# Antibody variants against bacterial phosphoglycerate mutase 2

Target, phosphoglycerate mutase 2: MVLVRHGETAWSRAGRHTGRTDLPLTEAGEAEARRLEPALAGRFFAQVLCSPLQRARRTCELAGLAPQAAFDPDLQEWDYGLYEGLTSPQIHAEVPGWLVFRDGCPEGETPEAVAARVDRVIERVRAVDGPVALFAHGHLLRVLAARWLGLPAAAGAHLLLDTSTLSTLAWYQGVPALGCWNAPLVQS

Starting antibody Fv: VH: QVQLVQSGAEVKKPGASVKVSCKASGYTFTLHDMHWVRQAPGQGLEWMGYIFPYDGGTNYHQNFKDRVTMTRDTSISTAYMELSRLRSDDTAVYYCARELVELLRRSGFDPWGQGTTVTVSS VL: DIVMSQSPSSLSASVGDRVTITCKSSQSLQYSSFQSRQLAWYQQKPGKSPKLLIYWVSSRASGVPDRFSGSGSGTDFTLTISSLQPEDFATYYCQQRLYPDTFGQGTKLEIK

Computed backbone of the complex, before any changes:
């Protein structure tokens, strides 16, 4: 299973929690996402699942996989509720030590609610005979990786994930495992 | 007590640049977005973009993206907006406005600066 | 961009009248179970900068008289002045705060 976090947006560059606010990619974000096409060239996917939000759709399109993509609402970003559009410094000024993976968001999703919808995605992916690509969002994919490993949503806090990177979820002798995680597309 | 004080009026020729300052006082400058909004004579309000002074991160409206630069100096609690390649239709009053975040509630723009008139004419 | 359309573009009313100004967005401002909280109203008097009246659809800003109220959801929002006063002569703007921020074209209120 290949995981791709969408390219840069104005809010991801600014460190703003972006849930259902449907931002486009920046010019830099589009340039990042275009590098996915050669990185994924020649790979076969039995299925491509994509968040319906435009930042993920555009990333998938620029990666050359839009024609085979199916949209999956369970791949939408964490619903940040009241914290939508706020930065971590703004939140920490009032709630020191706040962590989305542990604490969730008031009027948004709990970590347990995100884990539940991610578990549905994992079940769908396991039913596919062949490799799958997922195009989605930073906090969502970090929880998906934690849940793949049998860990609680809170374990997502330990998994950094940058825009337009490649990550893989795999098997080690029948055990769910991380493959490559948060890999840049160009290595020096 | 909370104030935004802008630099004075400017007269510019087409093709020039203008840099408007906005000095903030009475609140934690770094924790509130500073927005820039302009108003052409007899027209409504046009949002230009914002800067988050904590890290200097910016978001510009697509119409200004190639010509606007927003910066800040946190040591003097001052935000700046620079607009380049000026045209006559850039003649407007330019406002800075603080986005108020109070008890983790993004409210509205409060306060606004007094405005800076920029006139672009040959 | 989300287009904000105000109605009417201008109106005249007498002191003591109830005045309603409407604002319509080109797409829903409804957001999860979070009501359409990303809508604000501003008052601008001639030669002055705008002043925040209402945020989160219906919350009055500090120092705003209780004759000003806001309501609405989805795409349809209203500002109401329950008993118009002479100092309420101004232009009123709605604003959506989702992304990018956009303002209505304004409603000029003239007092007879």
């Amino acid at each position: 299973m290949v995981l791709v976090r969408h390219g840069e947006t104005a809010w991801s560059r600014a460190g703003r929690h972006t849930g259902r606010t449907d931002l486009p990619l920046t010019e830099a974000g589009e340039a990042e996402a275009r590098r996915l096409e050669p990185a994924l060239a020649g790979r076969f996917f039995a299925q491509v699942l994509c968040s319906p939000l435009q930042r993920a759709r555009r990333t998938c399109e620029l990666a050359g996989l839009a024609p085979q993509a199916a949209f999956d609402p369970d791949l939408q970003e964490w619903d940040y509720g009241l914290y939508e559009g706020l930065t971590s410094p703004q939140i920490h000024a009032e709630v020191p030590g706040w962590l989305v993976f542990r604490d969730g968001c008031p009027e948004g999703e709990t970590p347990e609610a995100v884990a539940a919808r991610v578990d549905r995605v994992i079940e769908r992916v396991r039913a596919v005979d062949g490799p799958v690509a997922l195009f989605a969002h930073g906090h969502l994919l970090r929880v998906l990786a934690a849940r793949w490993l049998g860990l609680p949503a809170a374990a997502g806090a330990h998994l950094l994930l940058d825009t337009s990177t490649l990550s893989t979820l795999a098997w080690y002798q029948g055990v769910p495992a991380l493959g490559c995680w948060n890999a840049p597309l160009v290595q020096s | 007590q909370v104030q935004l004080v802008q630099s004075g009026a400017e007269v510019k020729k087409p093709g020039a640049s203008v840099k408007v300052s906005c000095k903030a006082s009475g609140y934690t400058f770094t924790l509130h977005d500073m927005h820039w909004v302009r108003q052409a004579p007899g027209q409504g309000l046009e949002w230009m973009g914002y800067i988050f002074p904590y890290d200097g991160g910016t978001n510009y409206h697509q119409n200004f993206k190639d010509r606007v630069t927003m910066t800040r100096d946190t040591s003097i609690s001052t935000a700046y907006m620079e607009l380049s390649r000026l045209r006559s239709d850039d003649t407007a009053v330019y406002y800075c406005a603080r986005e108020l975040v109070e008890l983790l509630r993004r409210s509205g723009f409060d306060p606004w600066g007094q405005g800076t008139t920029v006139t672009v004419s040959s | 961009d989300i287009v904000m359309s105000q109605s009417p573009s201008s109106l005249s009313a007498s002191v003591g009248d109830r005045v309603t100004i409407t604002c319509k967005s080109s797409q829903s401002l409804q957001y999860s179970s979070f009501q359409s909280r990303q809508l604000a109203w501003y008052q601008q008097k001639p030669g002055k900068s705008p002043k925040l009246l209402i945020y989160w659809v219906s919350s009055r800003a500090s120092g705003v008289p209780d004759r000003f109220s806001g309501s609405g959801s989805g795409t349809d929002f209203t500002l109401t002045i329950s008993s118009l006063q002479p100092e309420d002569f101004a232009t009123y703007y709605c604003q959506q705060r989702l992304y990018p921020d956009t303002f209505g074209q304004g409603t000029k209120l003239e007092i007879k």

Antibody residues are labelled heavy or light and numbered sequentially along each chain. In the starting model, the heavy chain covered two target stretches, A10 to R16 and Y83 to E94, each part helix and part loop. The light chain met target loop residues R20, L23, E84 and E107. All structures and binding effects described here were computed, and none was tested by experiment.

## 1. Light Y31E

Light Y31E was computed to be strongly unfavorable relative to the start. This CDR-L1 tyrosine had rested against target E84, and the variant could not be placed reliably. Replacing the ring with a carboxylate probably set two negative charges against each other.

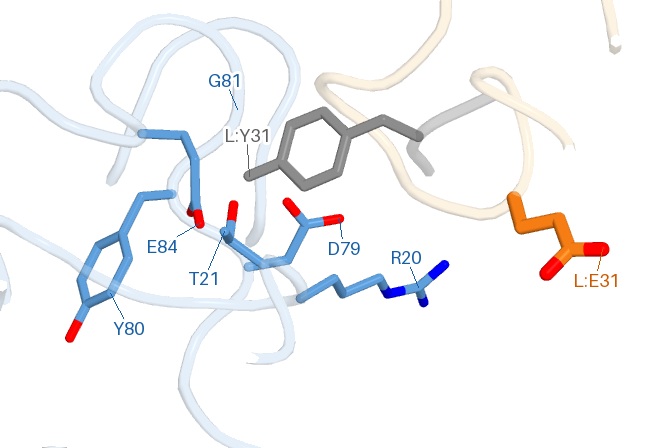
Light Y31E overlaid on the earlier pose near target D79 and E84, with the old side chain gray, the new one orange and target residues blue. The close-ups each come from a single predicted structure, whose polar contacts are dashed; only those that persist from model to model count as bonds in the text.

## 2. Heavy L104M + light Y99R

Heavy L104M + light Y99R gave a much poorer predicted binder than the start. In CDR-H3, the leucine had nestled among target Y83, L86, I91 and E94, while the CDR-L3 tyrosine had touched target L23. No dependable pose emerged. Either a more flexible methionine or a charge beside the target leucine could have disturbed the packing.

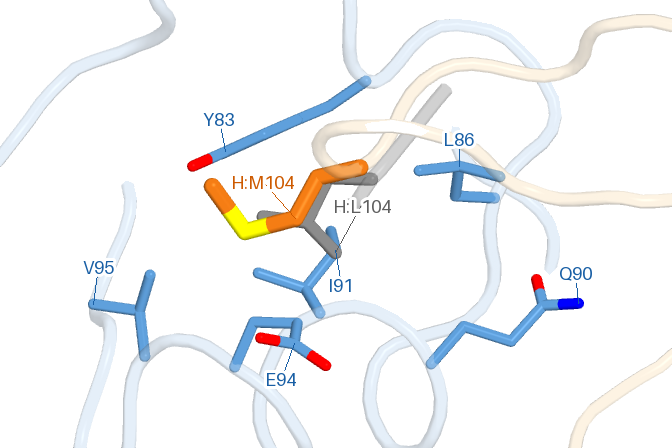
Heavy L104M among target Y83, L86, I91 and E94.

## 3. Heavy F52H + heavy R106G

The pair heavy F52H + heavy R106G was computed to be highly unfavorable. The CDR-H2 phenylalanine had lain against target T87 and Q90, and the CDR-H3 arginine against target G85 and L86. The variant's placement was uncertain, but a smaller, more polar ring and a missing side chain may both have reduced the buried surface.

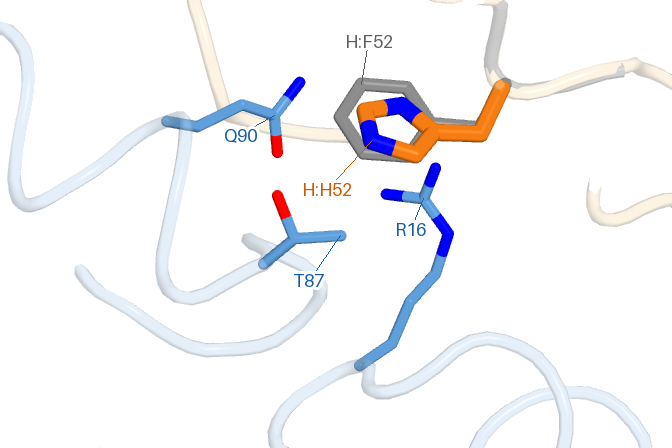
Heavy F52H superimposed on the earlier pose, beside target R16, T87 and Q90.

## 4. Heavy H32Y + heavy Y54K

With heavy H32Y + heavy Y54K, the antibody was a far poorer predicted binder, and the start remained the current lead. Heavy H32 in CDR-H1 had only grazed target Q90, whereas heavy Y54 in CDR-H2 had covered target P89. Aromatic rings pack well against proline, so losing this one may have mattered, although there was no trustworthy pose to inspect.

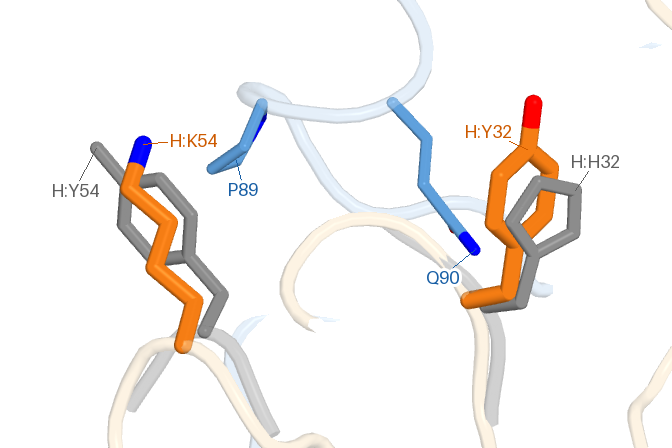
Heavy H32Y + heavy Y54K laid onto the earlier pose near target P89 and Q90.

## 5. Heavy G57D

Heavy G57D produced a much better predicted binder and became the current lead. The CDR-H2 glycine had made no stable target contact. Aspartate reached target A14, and light Y31 gained a contact with target T21. Later models also showed the aspartate in a salt bridge with target R13, suggesting that complementary charge contributed.

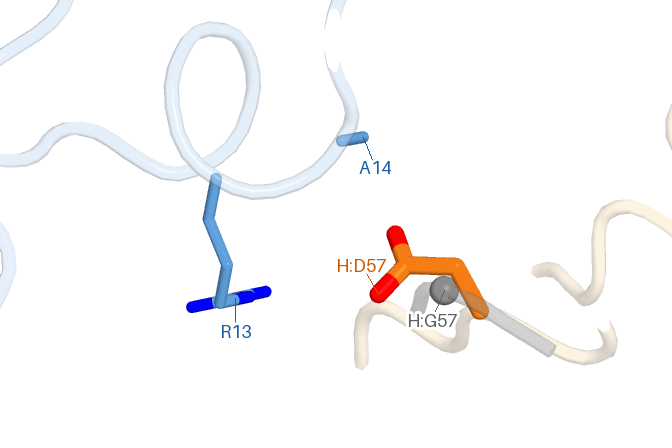
Heavy G57D beside target R13 and A14.

## 6. Heavy F52Y + light F34V

Heavy F52Y + light F34V was computed to be favorable, and both mutations were carried forward. Tyrosine kept the ring against target T87 and added a hydrogen bond to it. In CDR-L1, valine retained the contact with target E107 but exchanged target D79 for G81 and L82. Light Y31 also picked up target D22, and light Q35 met target E84. This trial alone could not apportion the gain.

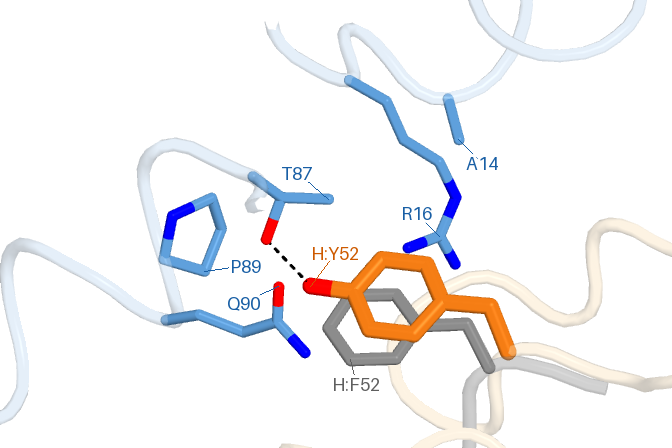
Heavy F52Y with target A14, T87 and Q90.

## 7. Heavy L31T + heavy L104P

Combining heavy L31T + heavy L104P made a much poorer predicted binder than the current lead. Heavy L31 in CDR-H1 had touched target P89 and hydrogen-bonded through its backbone to target Q90. Heavy L104 had leaned on target Y83 and E94. The variant lacked a reliable pose, perhaps because both replacements offered less nonpolar surface or because proline distorted CDR-H3.

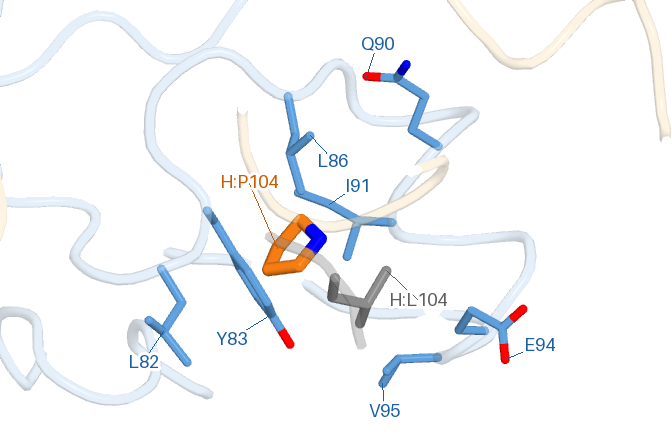
Heavy L104P overlaid on the earlier pose among target Y83, L86 and E94.

## 8. Heavy D57W + heavy L104Q

Heavy D57W + heavy L104Q was computed to be strongly unfavorable. Tryptophan spread over target A10, R13 and A14 and hydrogen-bonded to the A10 backbone, but gave up the R13 salt bridge. Glutamine kept the leucine's neighbors, target Y83 and E94, formed hydrogen bonds with both and reached target V95. Meanwhile, heavy Y50 lost its hold on target R16, and heavy T58 its backbone hydrogen bond to target R13. The new contacts apparently did not repay the losses around these arginines.

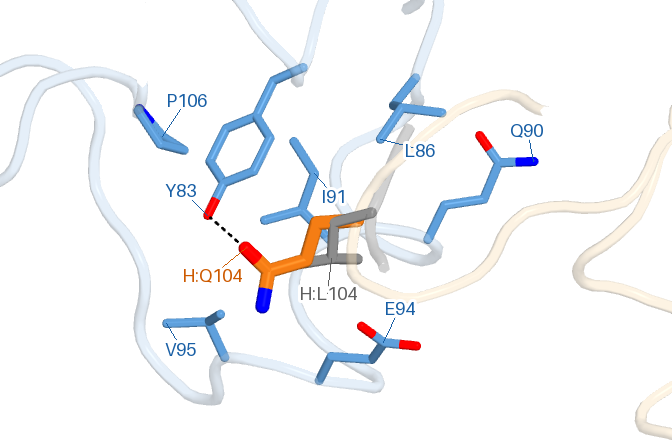
Heavy L104Q among target Y83, E94 and V95.

## 9. Heavy V101I + light V34T

Heavy V101I + light V34T yielded a better predicted binder, which became the current lead. One carbon larger than valine, the CDR-H3 isoleucine kept target L86 and extended to Q90. Threonine touched only target E107, and the contacts of light Y31 with target D22 and light Q35 with target E84 disappeared. Fuller heavy-chain packing may have outweighed these losses, but neither mutation was tried alone.

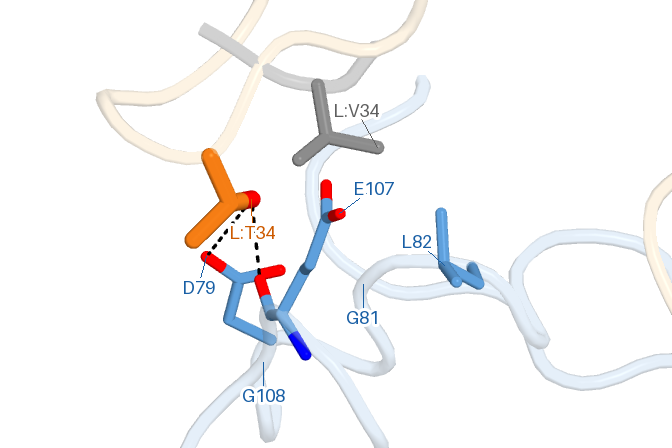
Light V34T near target G81, L82 and E107.

## 10. Heavy Y52R + light S32M

Together, heavy Y52R + light S32M were computed to be very unfavorable. The tyrosine had fitted against target A14, T87 and Q90, hydrogen-bonding to T87, and the CDR-L1 serine had hydrogen-bonded to target D79. No convincing complex was obtained. Methionine lacked the serine's hydroxyl, and arginine may have been repelled by nearby target R13 and R16.

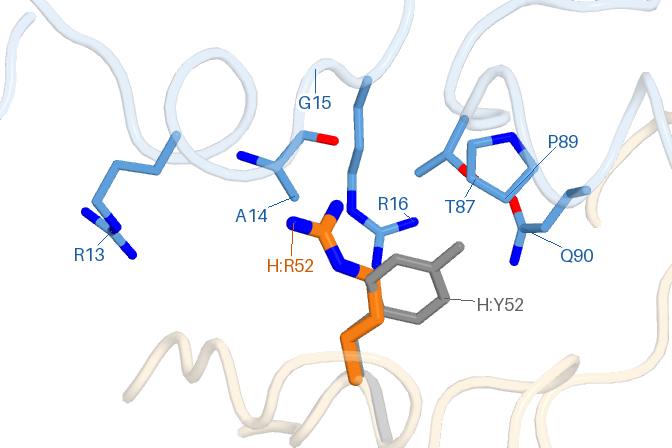
Heavy Y52R placed on the earlier pose near target R13, R16, T87 and Q90.

## 11. Heavy Y52F

The reversal heavy Y52F gave a poorer predicted binder, so tyrosine stayed. Phenylalanine still met target T87 and Q90 but lost the T87 hydrogen bond and the A14 contact. Heavy D57 also stopped packing against target R13, and heavy N59 lost a hydrogen bond to the target A10 backbone. Because only the hydroxyl was removed, this supported a role for it in trial 6.

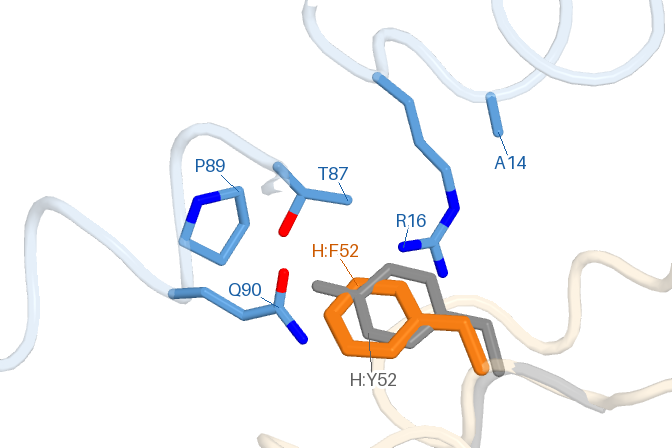
Heavy Y52F beside target A14, T87 and Q90.

## 12. Heavy D33R + light Y99H

Heavy D33R + light Y99H was a far poorer predicted binder than the current lead. The CDR-H1 aspartate had formed a salt bridge with target R16, and light Y99 had touched target A10 and L23. The new contacts could not be determined, but the charge reversal plausibly turned attraction into repulsion.

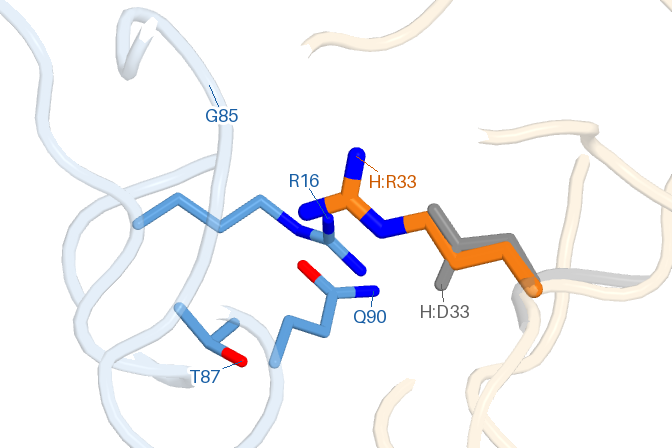
Heavy D33R superimposed on the earlier pose near target R16 and T87.

## 13. Light Y99H

Alone, light Y99H was computed to be roughly neutral and was not kept. Histidine preserved the contacts with target A10 and L23, while heavy L104 gained target L86 and light Q35 gained target E84. This tolerance pointed to heavy D33R as the likely main cause of the drop in trial 12.

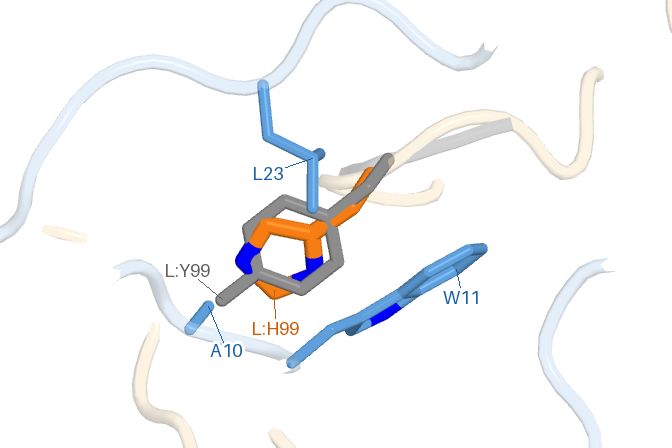
Light Y99H with target A10, W11 and L23.

## 14. Heavy D57G + heavy R105L

Heavy D57G + heavy R105L was computed to be sharply unfavorable. Glycine gave up the packing against target R13 and A14 along with the R13 salt bridge, whereas the CDR-H3 leucine touched target L82 as arginine had. Heavy N59 also lost its hydrogen bond to target A10, and heavy R106 its contact with target W11. Given trial 5, removing the aspartate was the likelier cause.

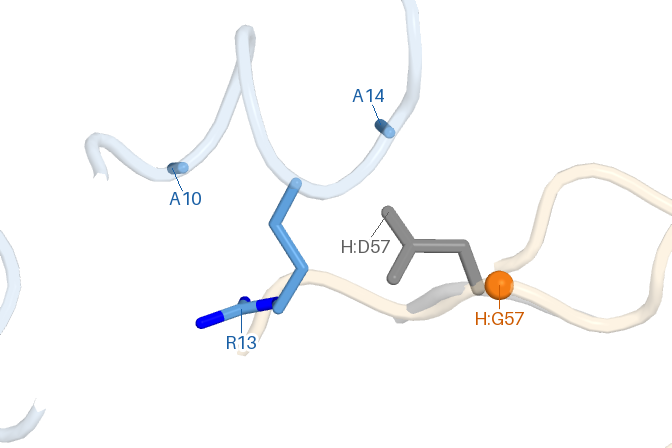
Heavy D57G near target A10, R13 and A14.

## What the predictions favored

The best design came from trial 9 and was a far better predicted binder than the start, with a confidently modelled interface. Its net changes were heavy F52Y + heavy G57D + heavy V101I + light F34T.

Final antibody Fv: VH: QVQLVQSGAEVKKPGASVKVSCKASGYTFTLHDMHWVRQAPGQGLEWMGYIYPYDGDTNYHQNFKDRVTMTRDTSISTAYMELSRLRSDDTAVYYCARELIELLRRSGFDPWGQGTTVTVSS VL: DIVMSQSPSSLSASVGDRVTITCKSSQSLQYSSTQSRQLAWYQQKPGKSPKLLIYWVSSRASGVPDRFSGSGSGTDFTLTISSLQPEDFATYYCQQRLYPDTFGQGTKLEIK

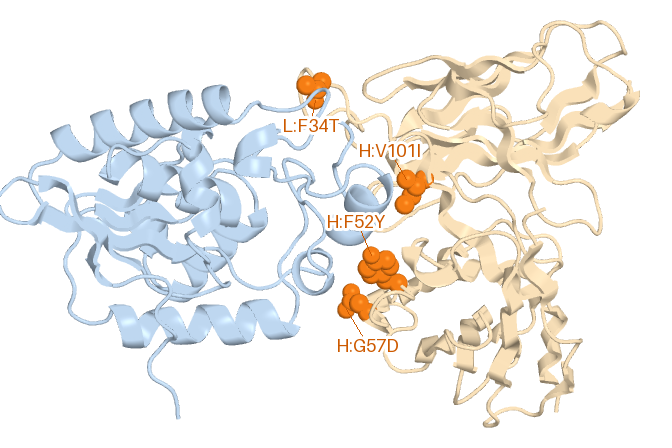
The final complex, with the target pale blue, the antibody pale orange and side chains that differ from the start as orange spheres.

The predictions favored aspartates at heavy 57 and, by inference, heavy 33, facing target R13 and R16 respectively. At heavy 52 they preferred tyrosine, whose ring and hydroxyl both engaged target T87. Evidence from paired mutations also supported aliphatic side chains at heavy 101 and 104, against target L86 and Y83, and an aromatic ring at heavy 54, against target P89. Light 99 accepted either tyrosine or histidine, and a small side chain sufficed at light 34.

The models argued against an acid at light 31 beside target E84 and, less directly, against positive charge near the target arginines or replacement of heavy L104. Extra contacts offered no predicted advantage when they came at the expense of the network around target R13 and R16.